Editing a minibinder against a Sphingobacterium transcriptional repressor

The target, a transcriptional repressor from Sphingobacterium: MKKNEADPKQKSIGEASQEALTSQVYEKLINHNFIVNKQRKIVIEGLISQEERTTAEQLWLKIYKTKKISITTVYNTLNILCRNGIAYKFYDEINQAFYMIDQTFFL

The starting 75-residue minibinder: MELTKKEIAKRAYKIAKERGMSPEEFVELLKKRLKENGKLSEQLARLINRIGRAMVEEGLSLEEVGEMFEDFLAD

Predicted structure:
């Protein structure tokens, strides 16, 4: 997965970039007085690792494979990210909601 | 005497497994049994539908779907 399928993780380099992005997200949230607990970090890291848009449910299923968290935690975290301009929500042609990291946040 | 949502999901899964239901058929059975027990709101039904759609799209087995709905409804 990580190496060659339009995969940003060219191994250690991709991981370092995701760590840097993740740190910027945590700083933004902390500066706005949000608590960044372990469960919320799992959702943030999951979202950042997605190269493509995701529904909340798809993200939850991906995380659930390795860590049981509630889907409410996923929804609440995504909403916080959107409120802070870190992610944005949009809809496809059948009105299904998707989320993505806002790349302009990191500029 | 009153069945919890978790217990309803567990019983629905046992029926679905016994009858060889698809994950889609299980989700419909689950909603039916929740409704019969007075535990299916419109909000919950929509949430179950979104979750079920994602599970079907990801190709989860009936066993995986059953386990995850049991956990979801235990909350």
């Amino acid at each position: 997965m990580k190496k060659n399928e339009a995969d940003p993780k060219q191994k250690s380099i991709g991981e370092a970039s995701q760590e840097a992005l993740t740190s910027q997200v945590y700083e933004k949230l902390i500066n706005h007085n949000f608590i960044v607990n372990k469960q919320r970090k799992i959702v943030i890291e999951g979202l950042i690792s997605q190269e493509e848009r995701t529904t909340a449910e798809q993200l939850w299923l991906k995380i659930y494979k390795t860590k049981k968290i509630s889907i409410t935690t996923v929804y609440n975290t995504l909403n916080i990210l959107c409120r802070n301009g870190i992610a944005y929500k949009f809809y496809d042609e059948i009105n299904q909601a998707f989320y993505m990291i806002d790349q302009t946040f990191f500029l | 005497m009153e069945l919890t949502k978790k217990e309803i999901a567990k019983r629905a899964y046992k029926i679905a497994k016994e009858r060889g239901m698809s994950p889609e058929e299980f989700v419909e059975l689950l909603k039916k049994r929740l409704k019969e027990n007075g535990k299916l709101s419109e909000q919950l039904a929509r949430l179950i539908n979104r979750i079920g759609r994602a599970m079907v799209e990801e190709g989860l087995s009936l066993e995986e779907v059953g386990e995850m709905f049991e956990d979801f409804l235990a909350d």

The site is mostly helical, with a hydrophobic patch formed by target Trp60, Leu61, Tyr64 and Ile71. The binder covers it with Ile51 and Met55 from helix 3 and Met68 and Phe72 from helix 4. Around the edge, binder Arg50 forms a salt bridge with target Glu57, binder Arg53 hydrogen-bonds to target Gln96, and binder Glu67 and Asp71 pair with target Lys68. All structures and binding effects here are computed predictions, not experimental findings. Edits always refer to the binder.

Round 1. Arg50Pro/Arg53Glu/Met55Gly makes predicted binding much weaker than at the start. The variant cannot be placed reliably, so its contacts are unknown. The edits remove both arginines facing target Glu57 and Gln96, along with the methionine lying against target Trp60 and Leu61. Proline and glycine may also destabilize helix 3. The starting design remains the running best.

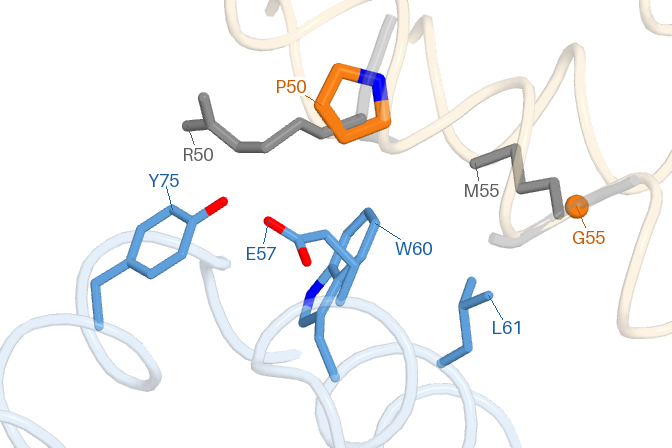
Arg50Pro and Met55Gly, overlaid on the earlier pose, with old side chains gray, new ones orange, and target Glu57, Trp60, Leu61 and Tyr75 blue. In every panel, a dashed line is a polar contact in that particular model; the discussion ignores those that don't recur across predictions.

Round 2. With Leu47Arg/Met55Ala/Met68Val, predicted binding is stronger, and this becomes the running best. Binder position 47 loses its contact with target Tyr75, and Ala55 only grazes target Leu61, but Val68 still meets target Trp60, Leu61 and Tyr64. Binder Ala54 and Glu57 now reach target Gln58, and binder Glu58 reaches target Lys62. Trimming the methionines may let helix 3 settle closer, though no edit is tested alone.

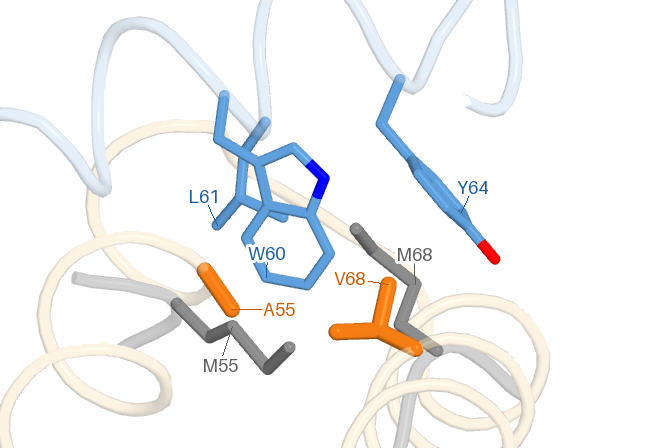
Met68Val and Met55Ala beside target Trp60, Leu61 and Tyr64.

Round 3. Ile51Phe/Ala54Val/Phe72Val gives much weaker predicted binding, with no dependable bound structure. In the running best, binder Ile51 and Phe72 share target Ile71, while binder Ala54 rests against target Glu57 and Gln58. Extra bulk on helix 3 may crowd the interface, and the smaller Val72 may leave a gap.

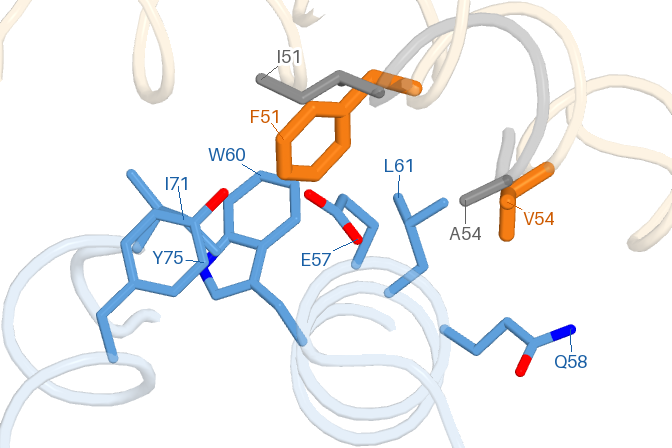
Ile51Phe and Ala54Val with target Glu57, Gln58, Trp60, Leu61, Ile71 and Tyr75.

Round 4. After Arg53Gln/Ala55Lys/Leu60Ala, predicted binding is weaker. Gln53 drops the hydrogen bond to target Gln96, Lys55 merely brushes target Leu61, and Ala60 gives up the loop's faint contacts. The binder shifts, bringing its Arg47 to target Glu57 and Tyr75 while its Ile51 and Ala54 lose packing. The new polar contacts apparently do not repay those losses.

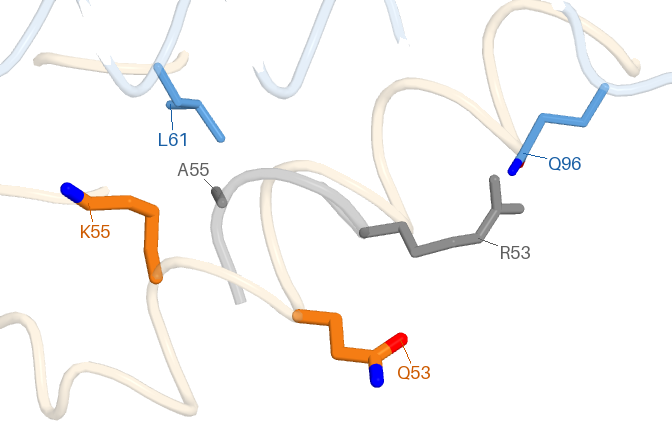
Arg53Gln and Ala55Lys near target Leu61 and Gln96.

Round 5. Glu58Pro alone leaves predicted binding weaker. The glutamate lies against target Lys62, where its charge is complementary, and proline makes no lasting contact. Proline also lacks a backbone NH, so it may disturb this end of helix 3.

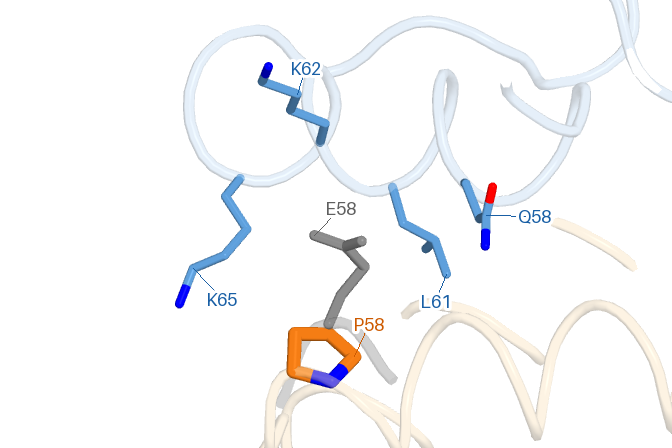
Glu58Pro with target Gln58, Leu61, Lys62 and Lys65.

Round 6. For Arg50Glu/Leu60Tyr/Val68Met, predicted binding is far weaker, and the binder's placement is uncertain. Glu50 puts a negative charge where arginine paired with target Glu57, so repulsion is plausible. Met68 restores a longer side chain at the hydrophobic patch and Tyr60 enlarges a loop residue, but their effects cannot be separated here.

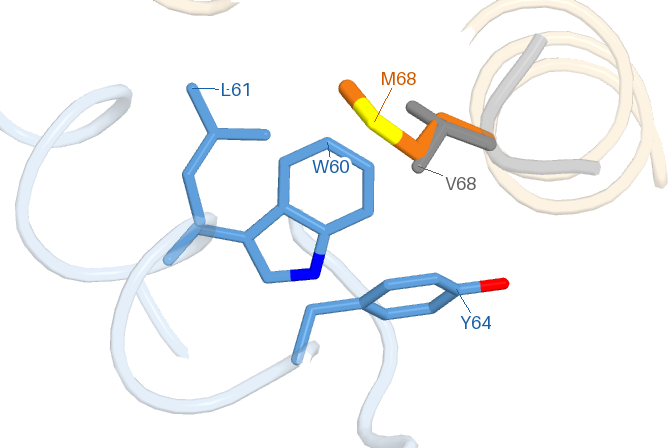
Val68Met beside target Trp60, Leu61 and Tyr64.

Round 7. Glu67Met/Val68Leu/Phe72Tyr, all on helix 4, makes predicted binding much weaker. No trustworthy pose emerges. Methionine cannot keep the salt bridge to target Lys68, leucine adds bulk where valine already fits, and tyrosine adds a polar hydroxyl to the ring facing target Ile71. Any of these could contribute.

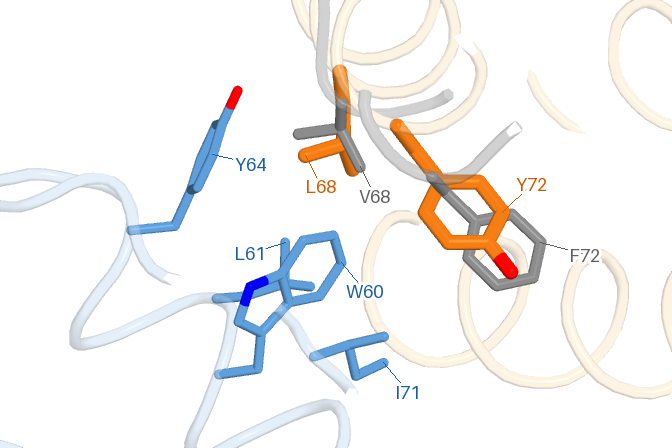
Val68Leu and Phe72Tyr with target Trp60, Leu61, Tyr64 and Ile71.

Round 8. With Ala55His/Glu58Gln/Phe72Tyr, predicted binding is far weaker, and the new contacts cannot be assigned. His55 introduces a ring beside target Leu61, and Gln58 removes the charge next to target Lys62. Tyr72 is shared with the previous round, which makes it suspect without isolating it.

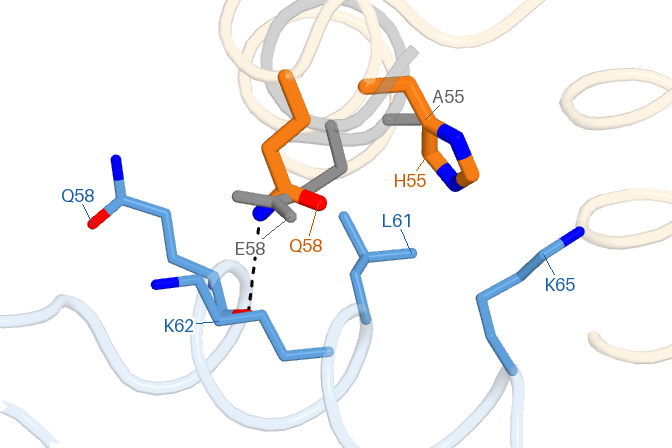
Glu58Gln and Ala55His near target Gln58, Leu61, Lys62 and Lys65.

Round 9. Glu58Tyr/Leu60Phe/Phe72Arg yields much weaker predicted binding and no convincing docked arrangement. Arginine seems a poor replacement for a phenyl ring against hydrophobic target Ile71. The aromatics at binder positions 58 and 60 might also compete for room near target Leu61, Lys62 and Lys65.

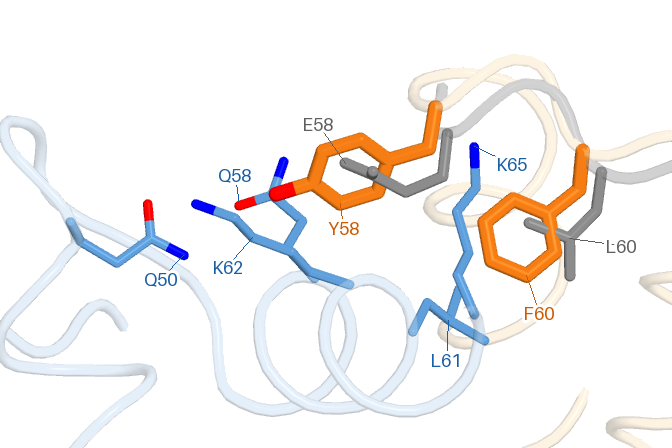
Glu58Tyr and Leu60Phe with target Gln50, Gln58, Leu61, Lys62 and Lys65.

Round 10. Arg53Glu by itself makes predicted binding weaker. The hydrogen bond to target Gln96 disappears, as does the neighboring salt bridge from binder Arg50 to target Glu57. An acid one helical turn from Arg50 may compete for that arginine, which would explain how one edit disrupts another residue's contact.

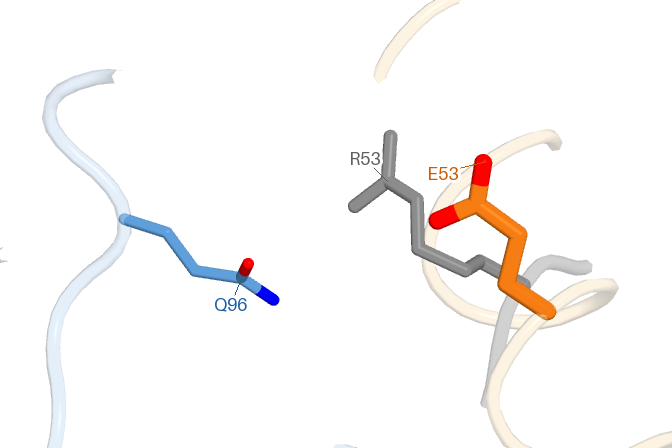
Arg53Glu and target Gln96.

Round 11. Leu60Tyr alone gives stronger predicted binding and joins the running best. The loop leucine only skims target Leu61 and Lys65. Tyrosine lies against both, reaches target Tyr64, and hydrogen-bonds to the backbone of target Leu61. Its ring and hydroxyl apparently outweigh the loss of the salt bridge between binder Glu67 and target Lys68. The same edit appears in round 6, so a useful change can be masked by its companions.

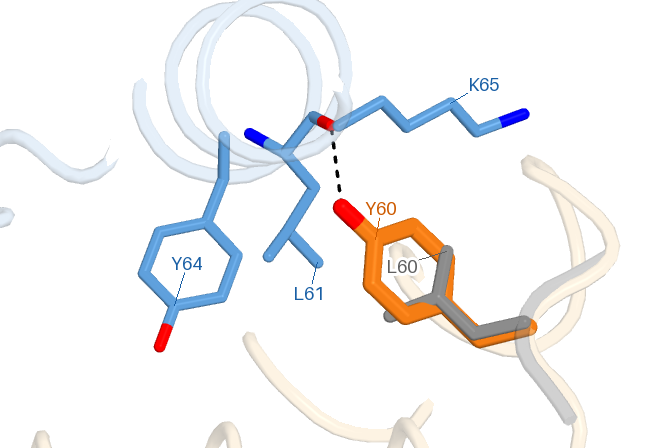
Leu60Tyr beside target Leu61, Tyr64 and Lys65.

Round 12. Under Arg50His/Glu57Asp/Tyr60Trp, predicted binding is much weaker. His50 contacts target Gln96 in place of the salt bridge to target Glu57, and the shorter Asp57 loses target Gln58. Binder Trp60 covers the same residues as tyrosine but lacks its backbone hydrogen bond. Binder Glu58 also loses target Lys62 and Lys65. Binder Glu67 regains its salt bridge, evidently too little to compensate.

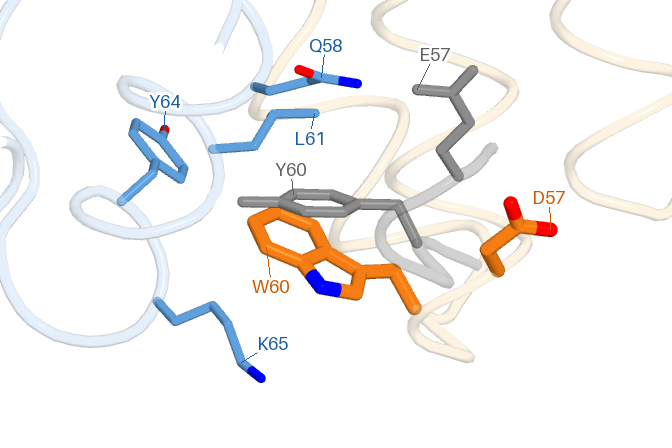
Tyr60Trp and Glu57Asp with target Gln58, Leu61, Tyr64 and Lys65.

Round 13. Gly52Ala/Glu57Gln/Glu70Ala makes predicted binding stronger, and all three edits carry forward. The contacts do not explain this: binder positions 52 and 70 have no steady partner before or after, and Gln57 trades a hydrogen bond to target Gln58 for a marginal touch. One possibility is that alanine in place of glycine steadies helix 3.

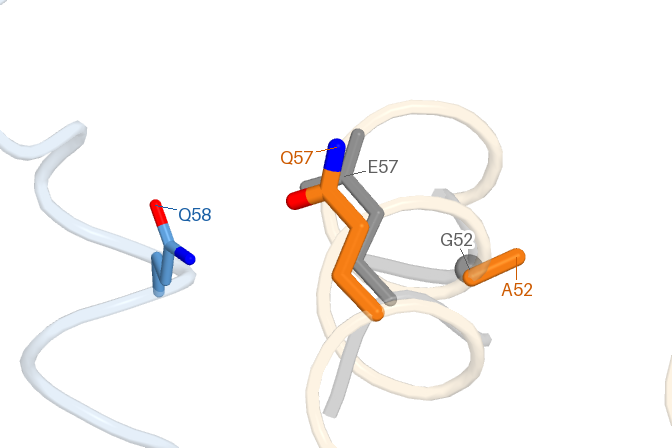
Glu57Gln and Gly52Ala, shown with target Gln58.

Round 14. With Arg53Ser/Ala55Glu/Tyr60Trp, predicted binding is far weaker. Ser53 loses target Gln96, and Glu55 sets a charged side chain against hydrophobic target Leu61. Tryptophan keeps the loop's packing but forfeits tyrosine's hydrogen bonds, which by now reach the backbones of target Leu61 and Lys65. Despite some gains elsewhere, binder Ala54 loses its packing and binder Ile51 exchanges target Ile71 for Leu61.

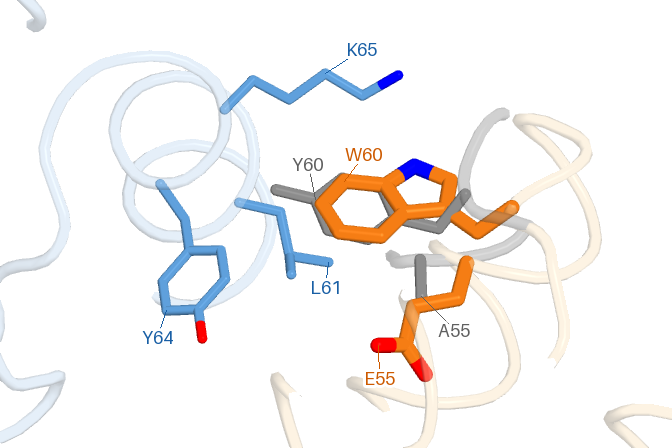
Tyr60Trp and Ala55Glu near target Leu61, Tyr64 and Lys65.

Round 15. Asp71Val results in weaker predicted binding. The helix 4 aspartate hydrogen-bonds to target Tyr64, which a valine side chain cannot do, and binder Phe72 also loses contact with target Ile71. This edge of the patch seems to need a polar partner.

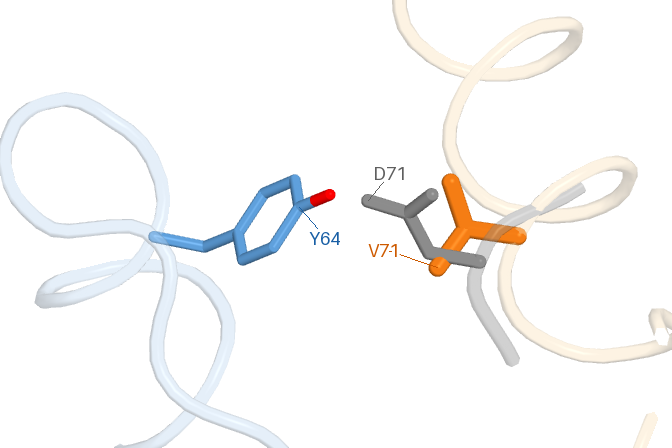
Asp71Val beside target Tyr64.

Round 16. Arg53His/Ala55Val/Glu67Ile leaves predicted binding much weaker. His53 loses the bond to target Gln96, Val55 packs more fully against target Leu61, and Ile67 only grazes target Tyr64. Added packing by binder Arg50 and Glu58 does not rescue it. The missing arginine probably contributes, although the contacts do not fully explain so large a drop.

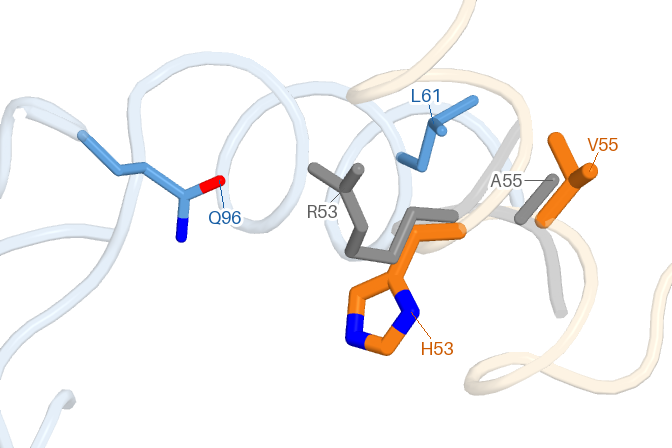
Ala55Val and Arg53His with target Leu61 and Gln96.

The overall best is the round 13 design, carrying Leu47Arg/Gly52Ala/Met55Ala/Glu57Gln/Leu60Tyr/Met68Val/Glu70Ala. Its predicted binding is much stronger than the starting design's, and its interface is modelled with confidence.

Its sequence: MELTKKEIAKRAYKIAKERGMSPEEFVELLKKRLKENGKLSEQLARRINRIARAAVQEGYSLEEVGEVFADFLAD

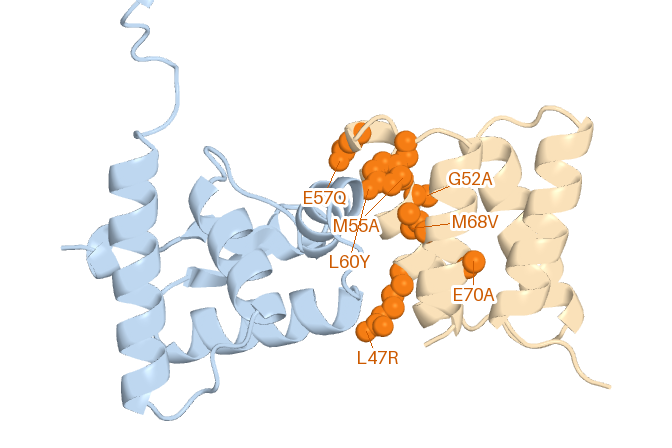
The final complex, with the target pale blue, the binder pale orange, and side chains that differ from the start as orange spheres.

The predictions favor a closely fitted hydrophobic center: binder Ile51, Val68 and Phe72 over target Trp60, Leu61, Tyr64 and Ile71, with small alanines at binder positions 54 and 55. At loop position 60 they favor tyrosine, which combines packing with hydrogen bonds to the target backbone and is the only gain isolated by a single edit.

Around that center, they favor matched polar partners. Single edits support binder Arg53 for target Gln96, binder Glu58 near target Lys62, and binder Asp71 for target Tyr64. Binder Arg50 opposite target Glu57 also looks important, though it is only changed alongside other residues. The salt bridge to target Lys68 appears dispensable.

The predictions argue against proline in helix 3, acids in place of Arg50 or Arg53, and valine at binder position 71. On the less direct evidence of combined edits, they also disfavor extra bulk at binder positions 51, 54, 55 and 68, tryptophan at 60, and replacing Phe72.